Mutations in a minibinder against orotate phosphoribosyltransferase

The binder covers a surface of loops, strands and short helical stretches on orotate phosphoribosyltransferase from Candidatus Roizmanbacteria. The target sequence may represent one domain of the enzyme. All structures and binding effects described here are computed, and none is measured in the laboratory.

Target sequence: MKKKVIKILKKVGAILTNDHFVLTSGRHTNAYINPDKILPHPEICEQLSKMIAQKYKNQDIEIVIGPAYGGIIFSQWVAYHLSKINKKKILSIFTEKSPEKHQLLERGFDKLIKNKKVLIVEDITATGSSVIKVIKSSKKAGAIIKGIGVIVNRDPKNVTSTIFEGIPFTSLVVFEIKSYNERDCPYCIKKIPINIFIGHGKSYLERHKK

Starting binder, 64 residues: DPIPVPDDDDRYPDYGFVENQRELRIARAIARLSYYHGDITRRQYRRQLRQLDRVERILRRRGL

This is the structural model for those sequences.
Amino acid sequence: MKKKVIKILKKVGAILTNDHFVLTSGRHTNAYINPDKILPHPEICEQLSKMIAQKYKNQDIEIVIGPAYGGIIFSQWVAYHLSKINKKKILSIFTEKSPEKHQLLERGFDKLIKNKKVLIVEDITATGSSVIKVIKSSKKAGAIIKGIGVIVNRDPKNVTSTIFEGIPFTSLVVFEIKSYNERDCPYCIKKIPINIFIGHGKSYLERHKK
Amino acid sequence: DPIPVPDDDDRYPDYGFVENQRELRIARAIARLSYYHGDITRRQYRRQLRQLDRVERILRRRGL
């Protein structure tokens, strides 16, 4: 059903498959997601954002919010599409990472969002940490959070509306990536070459030279 | 040269947002997921657990 979105993401290099990567942890995998590969393509950002807007068109959204930087782009496009669908002005704002690692509403956005019905958007969720921080700052500013829409959910078992305080949570696609310790890695067993250009494969091979 | 894995907030979280026991439970789960997803090293994971243990002690002193 959502194979069309996966094909788009593969075409721009946002999803890589059928390879052998070494991750930051030293764990191995056959797939990699880089949502930054979506951002340069306005037509793709527009198309994916329209899909999110359609899912939330009946929730009386007044403002769309996303964490910088990827969330800014999708927040603008989703607000644009919702405004056309609902025939009313819908605003787009964003949060920024602070030195204390919060996601904050700067630039007077905290005053703008007070008592407003908001939709949170993001490019990808892996742990949900960014969205949780946006929820926290939005609630502190007095927002009424109606939903959360993302392009990709990387961990459908663990990232659900439950960790988001029961707020409705939708992803356009689910793309679960499994990782393995090196002892149990099926790609090592199959002798698939480790990618030395993406991830930590080069460092891994240098540490394991004999 | 190889392109490193990007460091972003969702894959390499920090826990400055934690102010109560519910958020602490979520933060511990996030730390574990970051490690098993392969986004942080074992040393980083252990450091995050120690940070969360300190946060827990602060919360308990405040009755939270």
């Amino acid at each position: 059903m959502k194979k069309k979105v996966i094909k788009i993401l593969k075409k721009v290099g946002a999803i890589l498959t059928n390879d052998h990567f070494v991750l930051t942890s030293g764990r191995h995998t056959n797939a990699y997601i880089n949502p930054d590969k979506i951002l340069p393509h306005p037509e793709i950002c527009e198309q994916l954002s329209k899909m999110i807007a359609q899912k939330y068109k009946n929730q009386d959204i007044e403002i769309v919010i996303g964490p910088a930087y990827g969330g800014i782009i999708f927040s603008q496009w989703v607000a644009y599409h919702l405004s056309k669908i609902n025939k009313k002005k819908i605003l787009s704002i964003f949060t920024e990472k602070s030195p204390e690692k919060h996601q904050l509403l700067e630039r007077g956005f905290d005053k703008l969002i007070k008592n407003k019905k908001v939709l949170i958007v993001e490019d990808i969720t892996a742990t949900g940490s960014s969205v949780i921080k946006v929820i926290k700052s939005s609630k502190k500013a007095g927002a009424i959070i109606k939903g959360i829409g993302v392009i990709v959910n990387r961990d459908p078992k663990n990232v659900t509306s439950t960790i988001f305080e029961g707020i409705p949570f939708t992803s356009l696609v689910v793309f679960e990536i499994k990782s393995y310790n090196e002892r149990d890695c099926p790609y090592c067993i199959k002798k698939i070459p480790i990618n030395i250009f993406i991830g930590h494969g080069k460092s891994y091979l240098e540490r394991h030279k004999k | 040269d190889p392109i490193p894995v990007p460091d972003d907030d969702d894959r390499y979280p920090d826990y400055g947002f934690v102010e109560n026991q519910r958020e602490l439970r979520i933060a511990r789960a996030i730390a574990r997921l970051s490690y098993y997803h392969g986004d942080i090293t074992r040393r980083q994971y252990r450091r995050q657990l120690r940070q969360l243990d300190r946060v827990e002690r602060i919360l308990r002193r405040r009755g939270l």

Each design is compared with the best so far, called the working design, which is initially the starting binder.

The first design changes E to R at position 19, where the binder's loop glutamate lies against target K136 and forms a salt bridge with it. The predicted consequence for complex formation is a loss. Arginine puts a positive charge beside that lysine, probably turning attraction into repulsion, and binder F17 loses its contact with target I132.

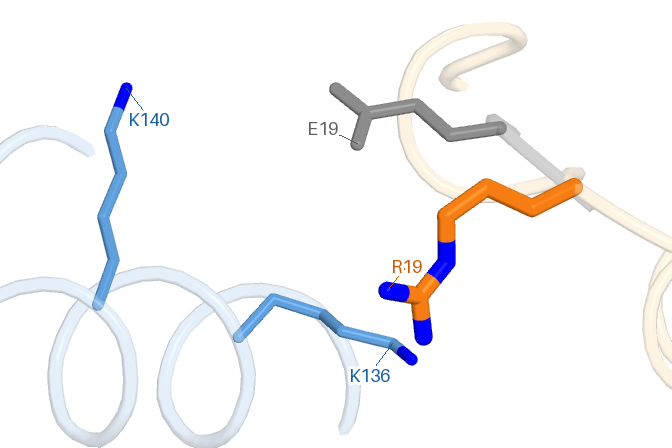
E to R at position 19 beside target K136 and K140, with the old side chain gray, the new one orange and target residues blue. Only one of the repeated predictions is pictured each time, with dashes for its possible hydrogen bonds; some don't hold up in repeat predictions, and the text doesn't count them.

The next mutation is P to M at position 6, a loop site that only grazes target Y32. The modelled interaction is essentially unaffected. The binder shifts, but methionine finds no lasting contact, so it appears to add nothing.

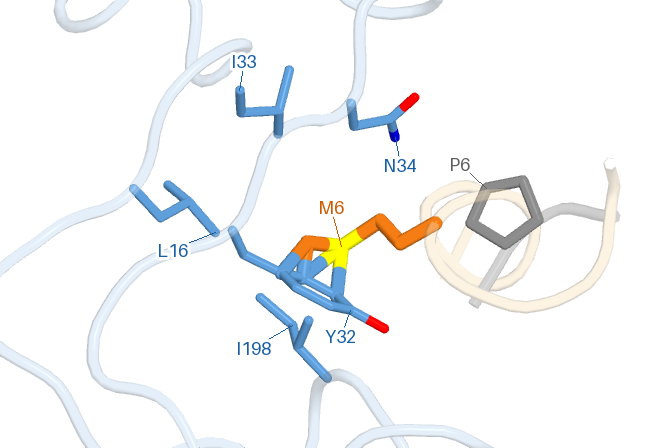
P to M at position 6, with target Y32, I33 and N34.

Another loop mutation, G to S at position 16, replaces a glycine that brushes target H102. The predicted verdict for binding is a large improvement, and this becomes the working design. Serine itself only skims target K101, but binder D14 gains a hydrogen bond to the backbone of target H102, while binder Y36 loses one to target R27. Serine is less flexible than glycine and may steady the loop around D14.

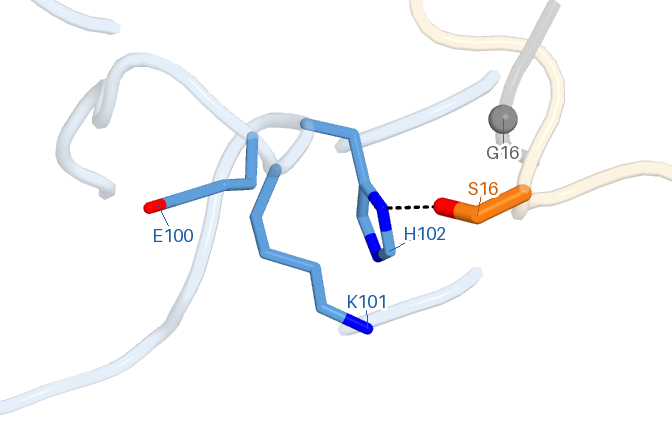
G to S at position 16, with target E100, K101 and H102.

Three loop mutations come together: D to H at position 1, P to V at 6 and S to E at 16. The old aspartate and serine lightly touch target G199 and K101, respectively, and the proline now has no regular partner. Complex formation shows a large computed loss. Histidine makes no lasting contact, valine grazes target A126 and R154, and glutamate hydrogen-bonds to target H102. Binder D14 no longer rests against H102, suggesting competition within the loop, although no single mutation can be blamed.

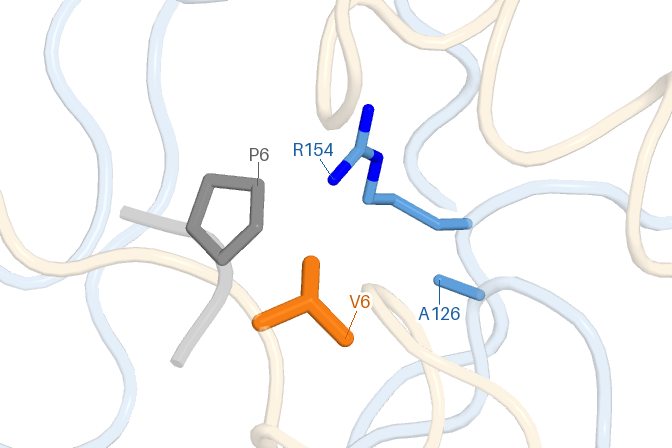
P to V at position 6 near target A126 and R154, with the old binder overlaid on the new pose.

In the binder's first helix, Y to W at position 35 replaces a ring that rests on target S25. The predicted interaction suffers. Tryptophan keeps that contact, but the binder moves, perhaps to accommodate the larger ring.

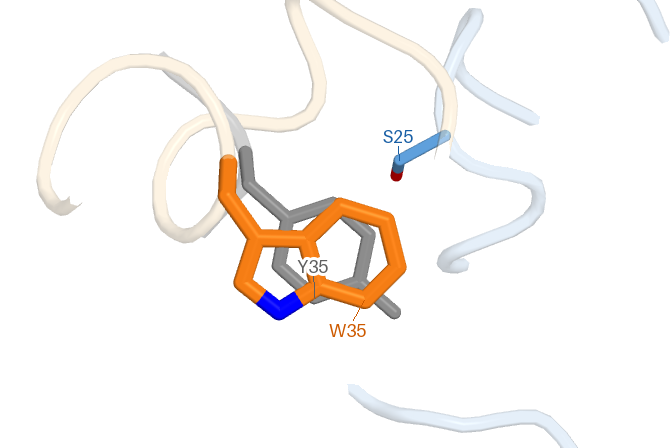
Y to W at position 35, with target S25.

One design combines P to L at position 6, E to Y at 23 and H to W at 37. The proline is unengaged, while helical E23 forms a salt bridge with target K136. H37, also helical, sits against target A126, R154 and D155 and hydrogen-bonds to the latter two. The computed verdict is severe impairment. The binder cannot be placed reliably, so the cause is unresolved, though removing the salt bridge and crowding the histidine site are both plausible.

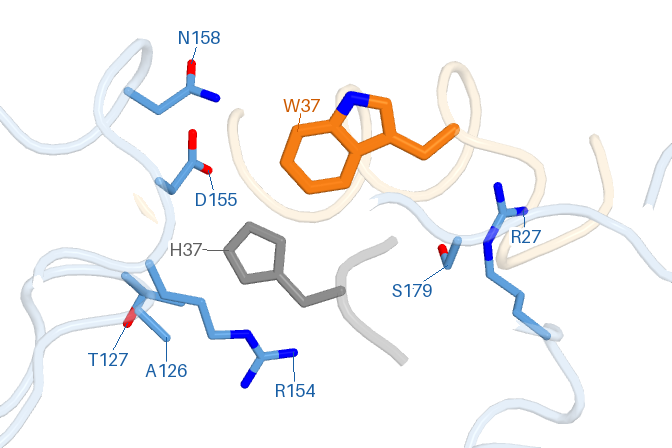
H to W at position 37 near target A126, R154 and D155, with the variant overlaid on the earlier pose.

Another combines D to S at position 1, E to Q at 23 and D to Y at 39. D1 skims target G199, while E23 and loop residue D39 form salt bridges with target K136 and R154, respectively. The predicted consequence is a large loss, with no dependable binding arrangement. Stripping negative charge from a binder that faces basic residues may be responsible, but the mutations cannot be separated.

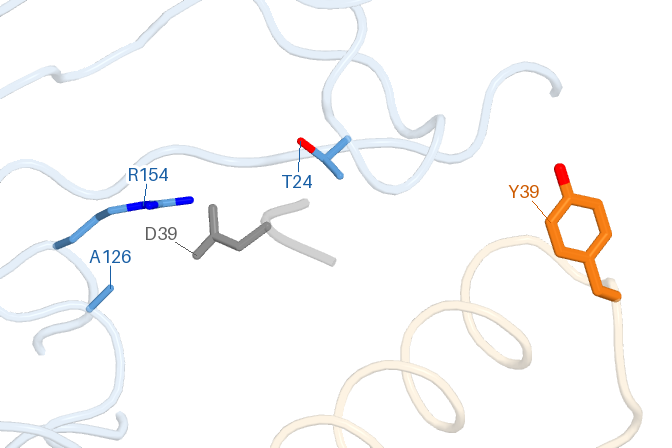
D to Y at position 39 near target T24, A126 and R154, with the variant overlaid on the earlier pose.

The mutation P to D at position 13 alters a loop residue with no consistent target contact. The modelled interaction suffers greatly. Aspartate forms a salt bridge with target K133, but neighboring binder D14 loses its hold on target K101 and H102. The proline probably helps shape the loop that presents D14.

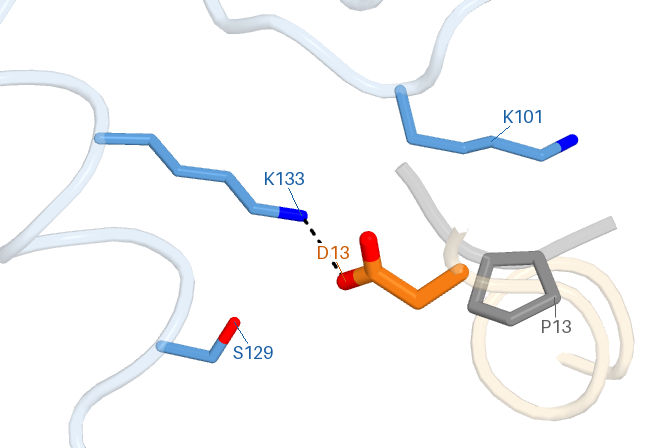
P to D at position 13, with target K101, S129 and K133.

The unengaged loop proline is next changed alone, P to Y at position 6. The predicted verdict is about no change, so the working design stays. Tyrosine lies against target R154 and hydrogen-bonds to it, and these contacts do not explain the lack of benefit.

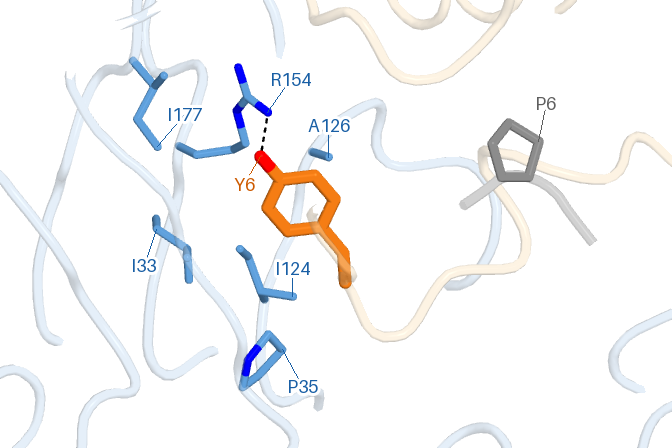
P to Y at position 6 near target I33, I124, A126 and R154, with the old binder overlaid on the new pose.

The mutation H to Q at position 37 removes the ring seated against target A126, R154 and D155. The computed consequence is a large loss. Glutamine hydrogen-bonds to R154, D155 and the backbone of A126, yet the binder shifts and its D14 loses the bond to target H102. Hydrogen bonding alone apparently cannot replace the fit of the ring.

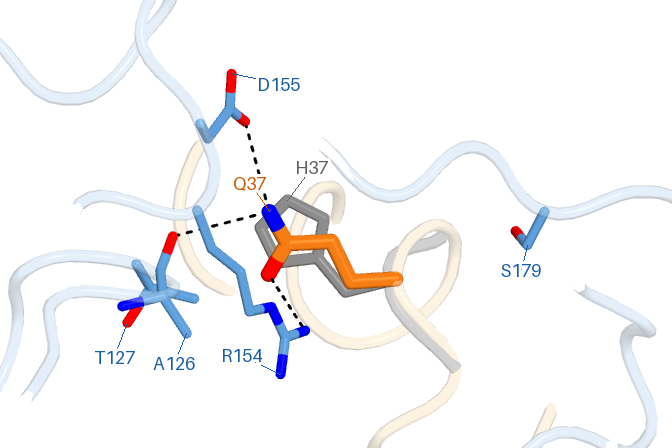
H to Q at position 37, with target A126, R154 and D155.

The next design carries P to G at position 2, E to R at 23 and Y to R at 35. The old residues, in order, brush target I198, pair with target K136 and rest on target S25. The predicted interaction suffers heavily, and no trustworthy pose emerges. Repulsion between the arginine at 23 and K136 is one possible cause among the combined changes.

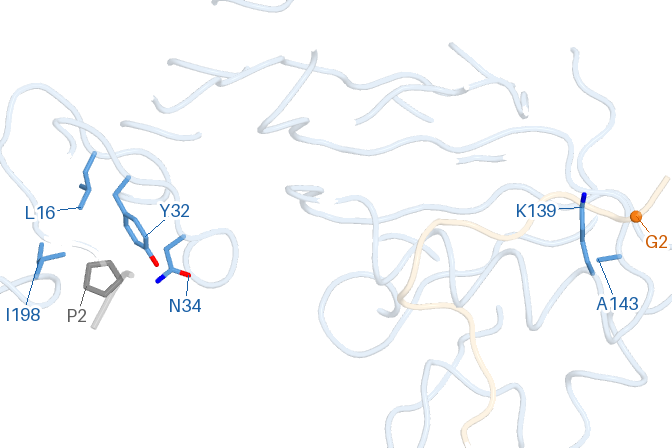
P to G at position 2 near target Y32, N34 and I198, with the variant overlaid on the earlier pose.

A further design joins I to R at position 3, D to N at 14 and Y to F at 35. Loop residue I3 lies against target L23, Y32 and G199, D14 holds target K101 and H102, and Y35 meets target S25. The modelled verdict is impairment. The binder moves, arginine only grazes target H200, asparagine bonds to target K133 instead, and phenylalanine keeps the S25 contact. The lost loop contacts are likely causes, though none is isolated.

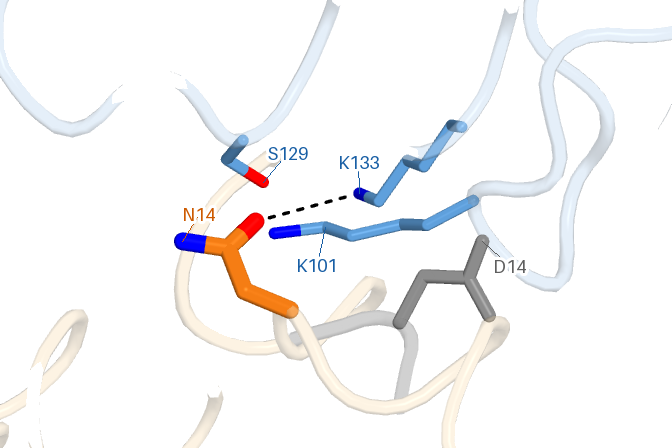
D to N at position 14 near target K101, S129 and K133, with the old binder overlaid on the new pose.

The mutation H to N at position 37 puts a smaller side chain where histidine meets target A126, R154 and D155. Complex formation shows a large predicted loss. Asparagine retains only the hydrogen bond to D155, and binder D14 lets go of target H102. As with glutamine, an amide seems unable to fill the ring's place.

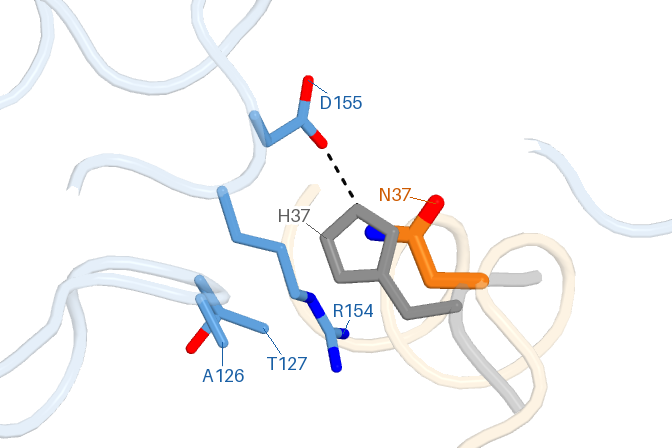
H to N at position 37, with target A126, R154 and D155.

The mutation D to Y at position 14 replaces the aspartate that lies against target K101 and H102 and bonds to the H102 backbone. The computed interaction suffers greatly. Tyrosine finds no stable partner, and although binder S16 now meets H102, the loop appears to have lost an anchor.

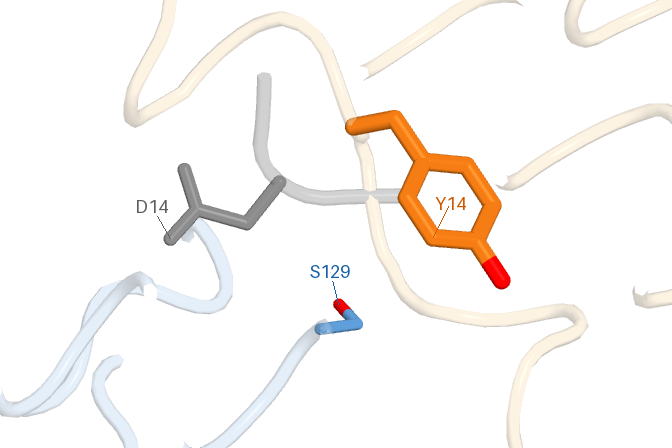
D to Y at position 14 near target S129, with the old binder overlaid on the new pose.

Another design combines P to Y at position 6 and D to S at 7, both in the loop, with A to L at helical position 29. None of the old residues contacts the target consistently. The predicted verdict is improvement, and all three mutations enter the working design. Tyrosine nestles against target I33, I124, A126 and R154, serine hydrogen-bonds to target S130, and leucine brushes target N158 and I163. Binder D39 and H37 lose their salt bridge and backbone hydrogen bond, respectively, to target R154. Since tyrosine alone makes little difference, the gain seems to need one or both of its companions, perhaps to seat the ring.

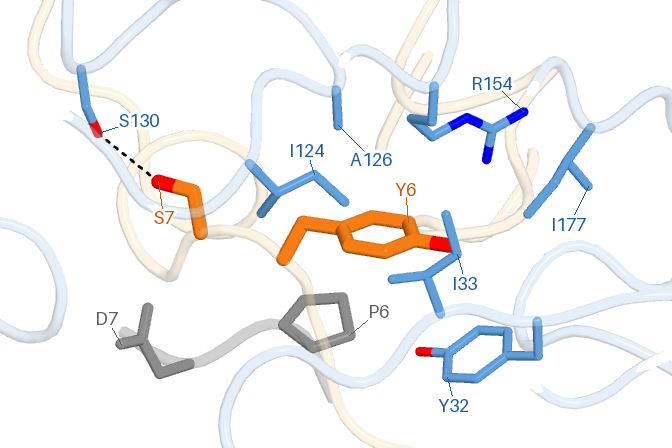
P to Y at position 6 and D to S at 7 near target I33, I124, S130 and R154, with the old binder overlaid on the new pose.

On this background, P to D at position 13 replaces a proline that now lightly touches target H102. The computed consequence is a loss. Aspartate again pairs with target K133, and binder H37 and D39 regain their bonds to target R154. However, the binder shifts, its I3 leaves target Y32 and G199, and its P4 loses a hydrogen bond to Y32. This again suggests a shaping role for the proline.

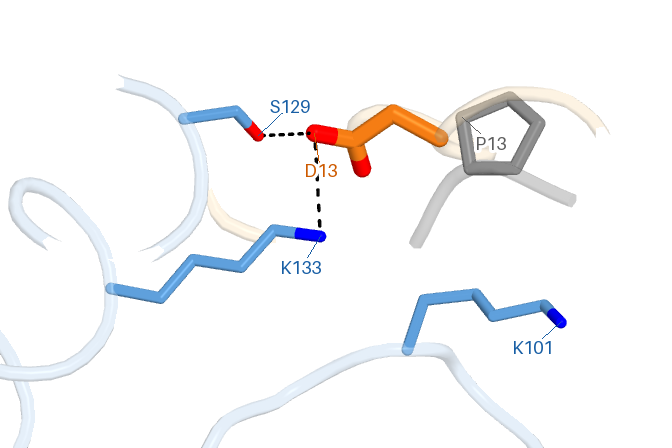
P to D at position 13 in the updated binder, with target K101, S129 and K133.

The best design overall carries P to Y at position 6, D to S at 7, G to S at 16 and A to L at 29. It is predicted to bind far better than the starting binder, with a confidently modelled interface.

Final binder: DPIPVYSDDDRYPDYSFVENQRELRIARLIARLSYYHGDITRRQYRRQLRQLDRVERILRRRGL

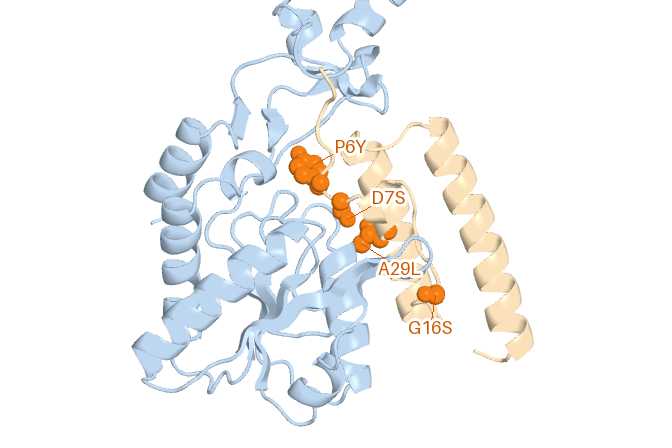
The whole final complex, with the target pale blue, the binder pale orange and the side chains that differ from the start as orange spheres.

For this target, the predictions favor histidine at binder position 37 against target A126, R154 and D155, and aspartate at 14 against target K101 and H102, with proline at 13 and serine at 16 in the same loop. They favor glutamate facing target K136 at position 19 and probably at 23, which is only mutated in combination. Tyrosine is preferred to tryptophan at 35. Tyrosine at 6, serine at 7 and leucine at 29 are supported as a set. The predictions argue against positive charge near target K136, amides at binder position 37, a bulky ring at 14, and new polar contacts that come at the expense of existing loop anchors.